User: Which surface of Escherichia coli ribosomal protein uS8 does this antibody Fv cover?

Target: MSMQDPIADMLTRIRNGQAANKAAVTMPSSKLKVAIANVLKEEGFIEDFKVEGDTKPELELTLKYFQGKAVVESIQRVSRPGLRIYKRKDELPKVMAGLGIAVVSTSKGVMTDRAARQAGLGGEIICYVA

Starting Fv: VH: QVQLVQSGAEVKKPGASVKVSCKAFGYTSRGYAIHWVRQAPGQGLEWVGWIGMSKDKTNYAQKFQGRVTMTRDTSISTAYMELSRLRSDDTAVYYCARQNIFQQYFDIWGQGTMVTVSS VL: DIQMTQSPSSVSASVGDRVTIACRASESVGIYLNWYQQRPGKAPQLLIYAASTLQSGVPSRFSGSGSGTDFTLTINSLQPEDFATYYCQQLEDYRSTFGGGTKLEIK

Folding the sequences together gives this model.
């Protein structure tokens, strides 16, 4: 059984859950998934998230809708295990304000493209969200 | 085939308004912005502003603040630029161009719309 | 807004020549500098983005370099179809600006 990209799986569950108008989606938890979920919540793309269970923790994301439409309109995996994408601080994507974010894994944690730039950090481009 | 198709040429008198359309074909407008760029006869390119196609957010060049309004109709994948209080130096070809909001370039341009302002 | 200064405003060159066009920004734009080609009577077309990355389908005789404030476009072994006007564009942030253009004449 090969889950070769657990983050791509996470993003696919979000897309599919919203297409099916689900209230929430669940997946096996990991530190990276939780960090991504926190960025999505803080940027208003999901309503909330929680981790439950002690032996095999599950991450639940509460999906967000506005006027009957999913708030996440596009979510795309960028870096993947077979082809990692790293950018220096001066090469980070600059996503137009209010239209979306790039999620960047840096030495100081997972954050938006804007936050990474303000902190003077480069990192791995995890995904694009709009 | 992915393309942007603009409305036809316009002739206007000073003081009038013009509204140019830019219709997208072959892709969904989600995740893109439409920029407007004009070019007076024999002159260079001049950025006018942009509108987001997913979210109704705009940004205008300072020169055009108060005279330009950009709108959209996402049901027909169309962006609009309206320029009011026209004067003769607004005579130009007006282009729309799309930008993926995650990439810092215009990958597809419309064919242009000639707007002529003359008395 | 960031001002973009292009030089020269025009250049006359022969087929096979190497041509270099300069673009300077009034403040740093990082690598967010693009080059467009505009043939007479046509809309502009993207040649190079992110200072040095060729757009798909652009011949390898085109190259771009620079970062920050100083950028160049180079055409190696100029071809007749390269007759056009070239524009640099910064799109570092929400507000774009273009250089004044360089008209390349082949005769």
């Amino acid at each position: 059984m090969s889950m070769q990209d657990p983050i791509a799986d996470m993003l696919t569950r979000i897309r599919n859950g919203q297409a099916a108008n689900k209230a929430a989606v669940t997946m096996p938890s990991s530190k990276l998934k939780v960090a991504i979920a926190n960025v999505l919540k803080e940027e208003g793309f999901i309503e909330d998230f929680k981790v439950e269970g002690d032996t095999k923790p599950e991450l639940e994301l509460t999906l967000k809708y506005f006027q009957g439409k999913a708030v996440v309109e596009s979510i795309q995996r960028v870096s993947r295990p077979g082809l990692r994408i790293y950018k220096r601080k001066d090469e980070l994507p600059k996503v137009m304000a209010g239209l979306g974010i790039a999620v960047v894994s840096t030495s100081k944690g997972v954050m938006t493209d804007r936050a990474a730039r303000q902190a003077g950090l480069g990192g791995e481009i995890i995904c694009y969200v709009a | 085939q992915v393309q942007l198709v603009q409305s036809g040429a316009e002739v206007k008198k000073p003081g009038a308004s013009v509204k140019v359309s830019c219709k997208a074909f072959g892709y969904t407008s989600r995740g893109y912005a439409i920029h407007w760029v004009r070019q007076a006869p024999g002159q260079g390119l001049e950025w006018v502003g942009w509108i987001g196609m997913s979210k109704d957010k705009t940004n205008y060049a300072q020169k055009f603040q108060g005279r330009v309004t950009m709108t959209r109709d996402t049901s027909i994948s169309t962006a609009y630029m309206e320029l009011s209080r026209l004067r003769s130096d607004d005579t130009a070809v007006y282009y729309c161009a799309r930008q993926n909001i995650f990439q810092q370039y215009f990958d597809i341009w419309g064919q242009g719309t000639m707007v002529t302002v003359s008395s | 807004d960031i001002q973009m200064t292009q030089s020269p405003s025009s250049v006359s060159a022969s087929v096979g020549d190497r041509v270099t066009i300069a673009c300077r920004a009034s403040e740093s734009v990082g690598i967010y500098l693009n080059w467009y080609q505009q043939r007479p009577g046509k809309a502009p077309q993207l040649l190079i983005y992110a200072a040095s990355t060729l757009q798909s389908g652009v011949p390898s005789r085109f190259s771009g370099s620079g970062s920050g404030t100083d950028f160049t476009l180079t055409i190696n072994s100029l071809q007749p179809e390269d007759f056009a006007t070239y524009y640099c564009q910064q799109l570092e942030d929400y507000r774009s600006t273009f250089g004044g253009g360089t008209k390349l004449e082949i005769k």

Model: It covers mainly the target loop from Leu92 to Leu99 and the strand from Tyr128 to Ala130, with each target and antibody chain numbered sequentially. All structures and effects described here are computed predictions, not measurements.

User: Call the best design at each point the parent sequence. Heavy Ile101 in CDR-H3 rests against target Met96 and Leu99. True or false: heavy Ile101 to Gln changes binding very little.

Model: False; predicted binding deteriorates. The variant cannot be placed reliably, but a polar amide probably suits these hydrophobic neighbors poorly.

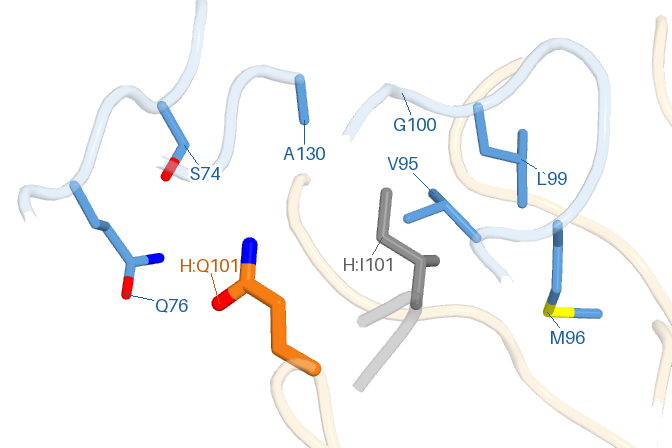
Heavy Ile101 to Gln is overlaid on the parent pose, old side chain gray and new orange, with target residues including Met96 and Leu99 in blue. Only one of the repeated predictions is pictured each time, with dashes for its possible hydrogen bonds; the text goes by what most predictions agree on, which may be fewer bonds.

User: Light Tyr32 in CDR-L1 touches target Lys94 and hydrogen-bonds to the target's Leu92 backbone. If the parent sequence acquires both light Tyr32 to Val and heavy Ile101 to Trp, which way does binding move?

Model: Downward, the prediction says, again without a trustworthy pose. Tryptophan may crowd the site and valine cannot supply tyrosine's hydrogen bond, but their effects cannot be separated.

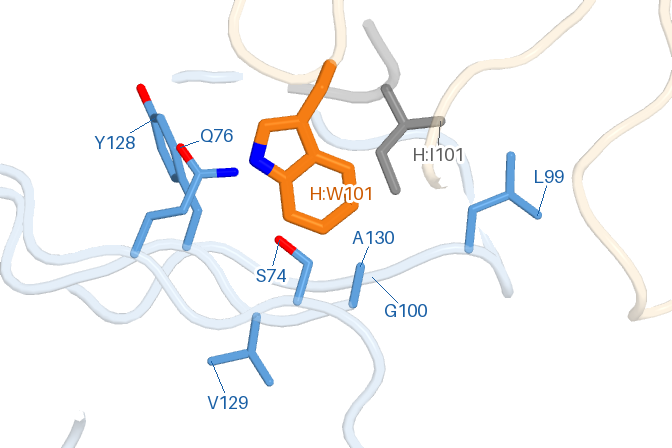
Heavy Ile101 to Trp is overlaid on the parent pose near target Leu99 and Tyr128.

User: Heavy Lys55 in CDR-H2 lies against target Leu99. Say we change heavy Lys55 to His. Gain, loss, or no real change?

Model: No real change is predicted. Histidine also meets target Leu99, suggesting that this contact does not need lysine's charge.

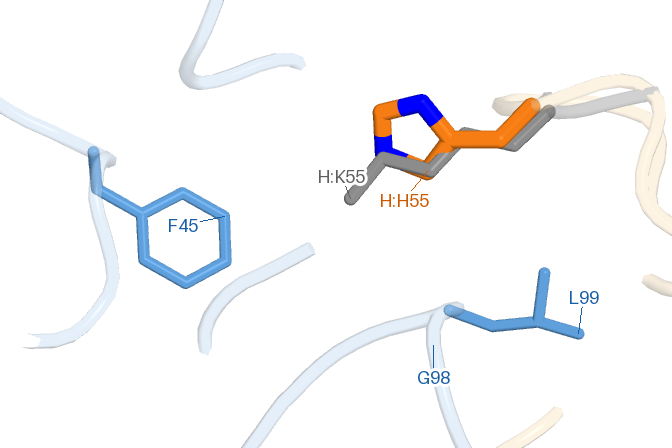
Heavy Lys55 to His appears beside target Gly98 and Leu99.

User: Heavy Lys57 in CDR-H2 contacts target Ala97. Imagine a variant differing only by heavy Lys57 to Thr. How does its affinity compare?

Model: Predicted affinity is comparable, so the starting design remains the parent sequence. Threonine only grazes target Ala97 and Leu99. Heavy Ile101 gains a hydrogen bond to the target backbone while heavy Gln104 loses one, perhaps balancing out.

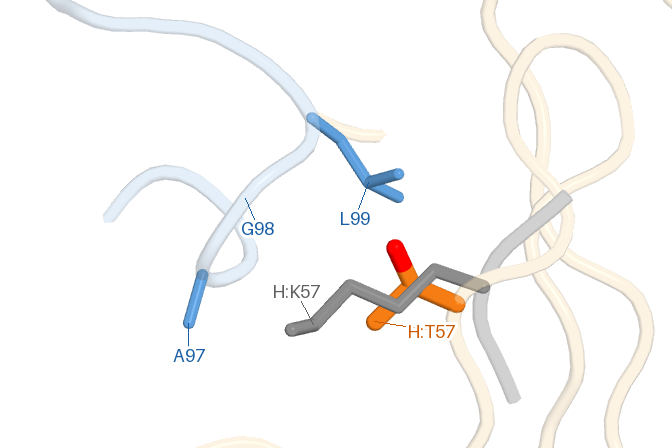
Heavy Lys57 to Thr appears near target Ala97 and Leu99.

User: Light Asp93 in CDR-L3 just brushes target Lys94. True or false: light Asp93 to Glu strengthens binding.

Model: True, predicted binding improves, and this becomes the parent sequence. Glutamate still hardly reaches target Lys94, so its own contacts do not explain the gain. An indirect effect is possible, since light Tyr32 adds a hydrogen bond to the target's Asp90 backbone.

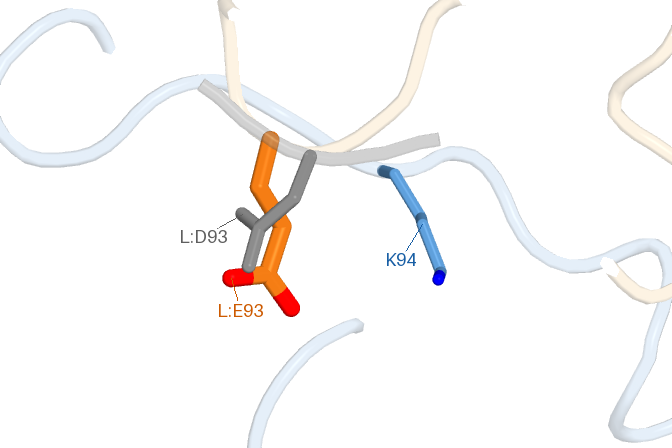
Light Asp93 to Glu is shown with target Lys94.

User: Back at the contact with target Leu99, true or false: heavy Lys55 to Asn makes little difference.

Model: False; modelled binding weakens. Asparagine hydrogen-bonds to the target's Gly98 backbone but leaves Leu99. Lysine and histidine both cover that leucine, so the packing probably matters more than the new bond.

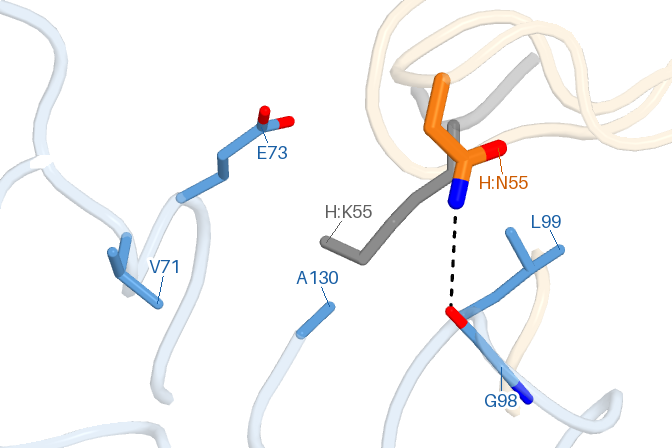
Heavy Lys55 to Asn appears near target Gly98 and Leu99.

User: Light Ile31 in CDR-L1 touches target Glu91, and light Glu92 in CDR-L3 forms a salt bridge with target Lys94. Where does binding go with light Ile31 to His plus light Glu92 to Tyr?

Model: It is expected to fall. Histidine hydrogen-bonds to target Asp90, while tyrosine meets target Lys94 through packing and a backbone hydrogen bond. Losing the salt bridge may hurt, though neither substitution is tested alone.

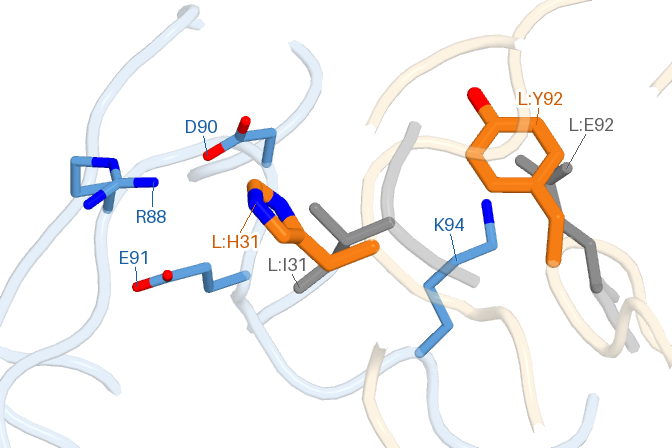
Light Ile31 to His and light Glu92 to Tyr appear with target Asp90, Glu91 and Lys94.

User: Light Tyr32 now hydrogen-bonds to the target backbone at Asp90 and Leu92 and leans on target Lys94. Say we change light Tyr32 to Trp. Gain, loss, or neither?

Model: A predicted gain, which is carried forward. Tryptophan settles against target Glu91, and its broader ring may cover this edge of the site better.

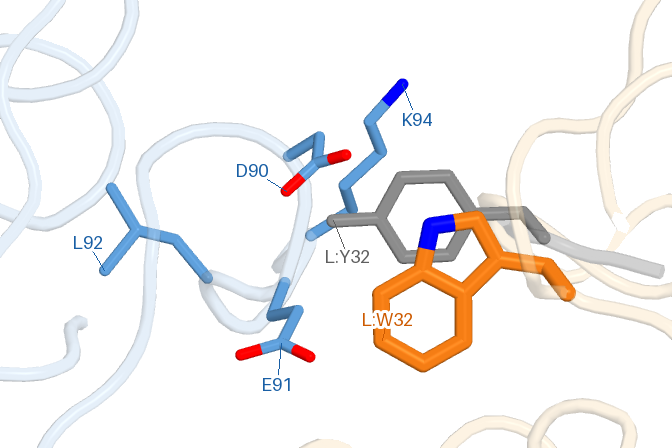
Light Tyr32 to Trp appears among target Glu91, Leu92 and Lys94.

User: Heavy Gly31 in CDR-H1 has no consistent target contact. Imagine heavy Gly31 to Val. How does affinity compare?

Model: Predicted affinity is far higher, and valine joins the parent sequence. It nestles against target Glu73 and Ala130, and the pose shifts, bringing heavy Ala33 and Gln99 against target Met96, which also gains a backbone hydrogen bond with heavy Ile101. Filling empty space plausibly seats the whole interface better.

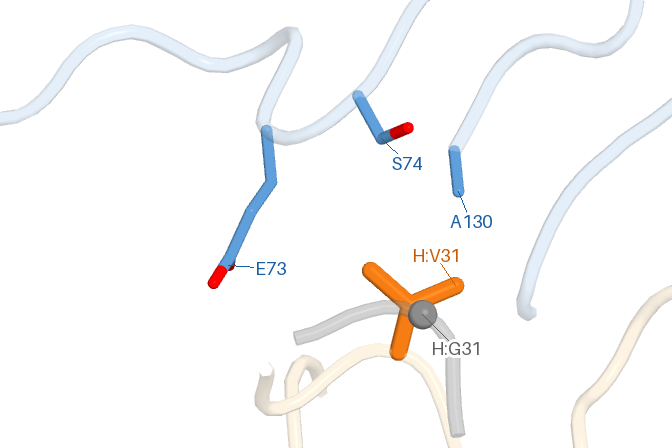
Heavy Gly31 to Val is shown beside target Glu73 and Ala130.

User: Heavy Gln99 in CDR-H3 now presses on target Met96. True or false: heavy Gln99 to Asn strengthens binding.

Model: False; predicted binding gets much weaker. Asparagine keeps the amide but is one carbon shorter and scarcely meets target Met96, so reach appears critical.

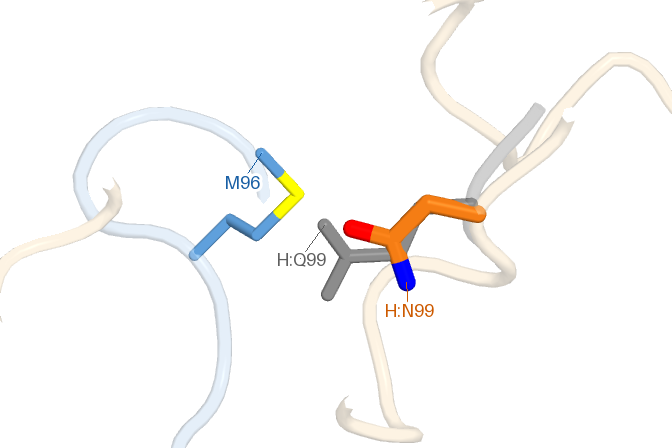
Heavy Gln99 to Asn is shown with target Met96.

User: Heavy Ile101 lies on target Met96 and Leu99 and makes that backbone hydrogen bond. True or false: heavy Ile101 to Tyr changes little.

Model: False; computed binding deteriorates. Tyrosine keeps those contacts and adds target Ala130, but light Ile31 and Trp32 lose hydrogen bonds to the target. Together with the glutamine and tryptophan variants, this suggests a need for a hydrophobic side chain of modest size.

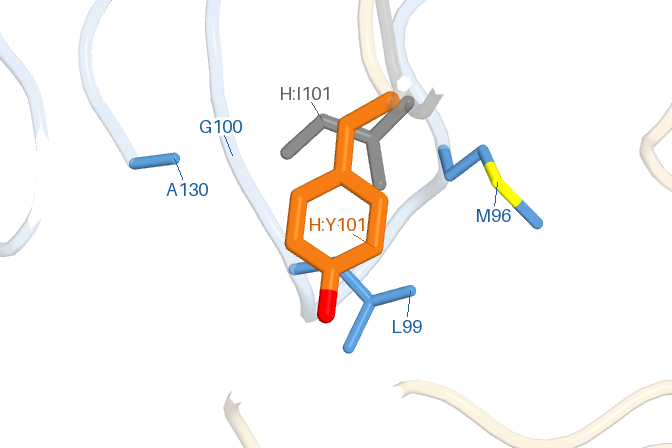
Heavy Ile101 to Tyr appears near target Met96, Leu99 and Ala130.

User: Light Trp32 now contacts target Glu91, Leu92 and Lys94, while light Tyr94 in CDR-L3 touches target Ala97. Which way does binding move with light Trp32 to Asp and light Tyr94 to Ser?

Model: Downward, by prediction. Aspartate forms a salt bridge with target Lys94, and serine finds no lasting contact. The charge pair probably cannot replace the lost aromatic surface, though each substitution's share is unknown.

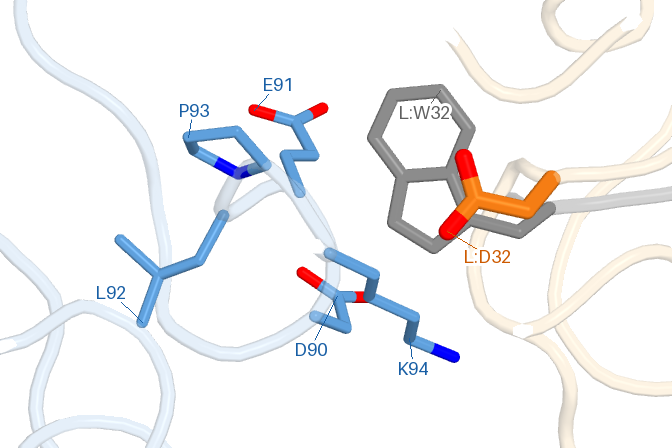
Light Trp32 to Asp appears with target Glu91, Leu92 and Lys94.

User: Heavy Phe102 in CDR-H3 sits against target Val95, Tyr128, Val129 and Ala130. Say we change heavy Phe102 to Tyr. Gain, loss, or no real change?

Model: A predicted loss. Tyrosine hydrogen-bonds to the target's Ala130 backbone but gives up packing there and at target Val129. The hydroxyl may push the ring out of a snug hydrophobic fit.

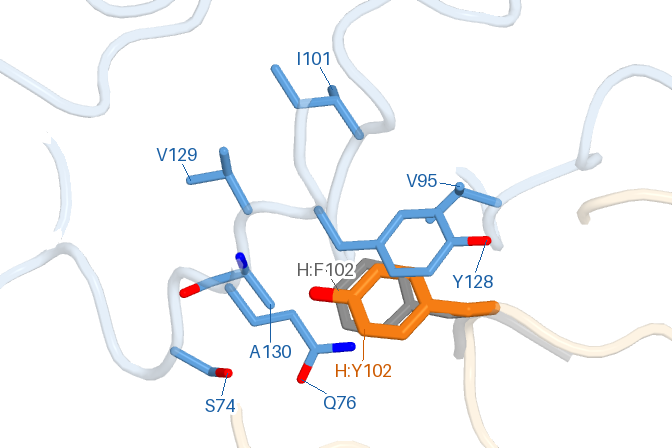
Heavy Phe102 to Tyr appears among target Val95, Tyr128 and Ala130.

User: Heavy Met53 in CDR-H2 lacks a stable target contact, and light Glu92 now only skims target Lys94. Imagine heavy Met53 to Phe with light Glu92 to Asp. How does affinity compare?

Model: Predicted affinity is higher, and both are kept. Neither new residue engages the target more than before, so their contacts leave the gain unexplained. Heavy Ser54 gains a hydrogen bond to target Glu73, which may help, but neither substitution can take the credit alone.

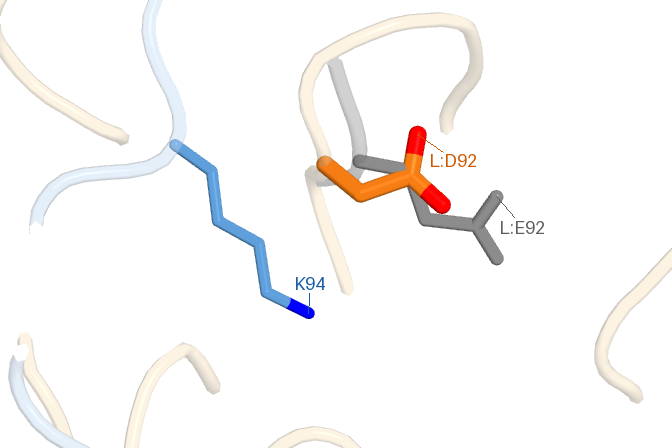
Light Glu92 to Asp is shown with target Lys94.

User: Light Gly30 in CDR-L1 is in faint contact with target Asp90. True or false: light Gly30 to His strengthens binding.

Model: False; predicted binding is essentially unchanged, so glycine stays. Histidine touches and hydrogen-bonds to target Asp90, but light Trp32 loses packing against target Leu92, possibly cancelling the benefit.

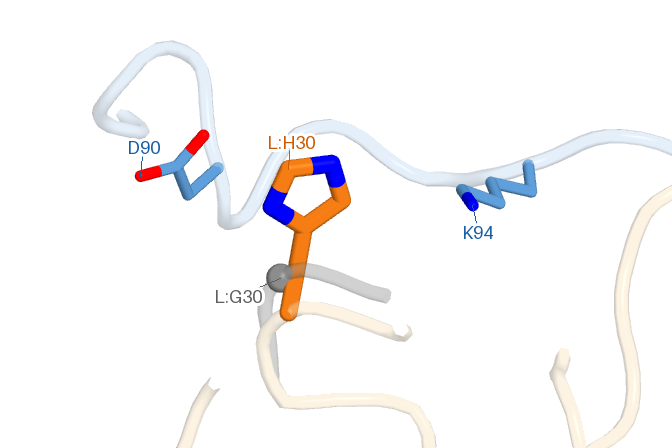
Light Gly30 to His appears near target Asp90 and Lys94.

User: Which design ranks best overall?

Model: The one combining heavy Gly31 to Val and Met53 to Phe with light Tyr32 to Trp, Glu92 to Asp and Asp93 to Glu. Its predicted binding is far better than the starting design's, and its interface is modelled confidently.

Final Fv: VH: QVQLVQSGAEVKKPGASVKVSCKAFGYTSRVYAIHWVRQAPGQGLEWVGWIGFSKDKTNYAQKFQGRVTMTRDTSISTAYMELSRLRSDDTAVYYCARQNIFQQYFDIWGQGTMVTVSS VL: DIQMTQSPSSVSASVGDRVTIACRASESVGIWLNWYQQRPGKAPQLLIYAASTLQSGVPSRFSGSGSGTDFTLTINSLQPEDFATYYCQQLDEYRSTFGGGTKLEIK

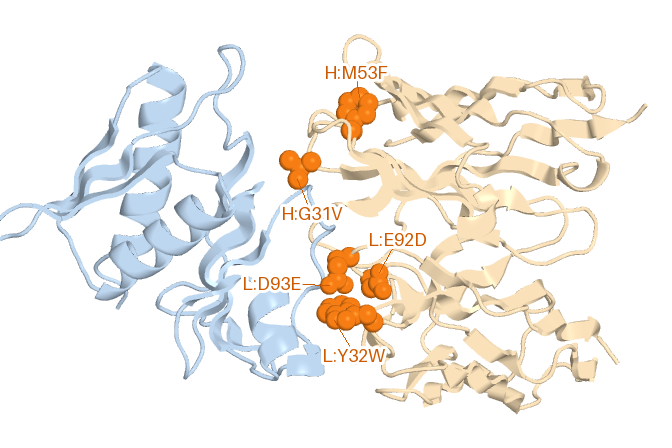
The whole complex shows the target in pale blue, the binder in pale orange and the substituted side chains as orange spheres.

User: What does this target want from a binder?

Model: The predictions favor close packing around target Met96 and Leu99, with a compact hydrophobic residue at heavy 101 and glutamine's reach at heavy 99, alongside heavy Ala33 and Trp50. They prefer phenylalanine at heavy 102 and lysine or histidine at heavy 55. Valine is strongly favored over glycine at heavy 31, although its direct contacts do not stand out in the final model.

On the light chain, they favor tryptophan at 32 and glutamate at 93, which in the final model forms a salt bridge with target Arg117. They disfavor shortening heavy 99, placing polar or bulky residues at heavy 101, and trading established packing for an isolated hydrogen bond or charge pair.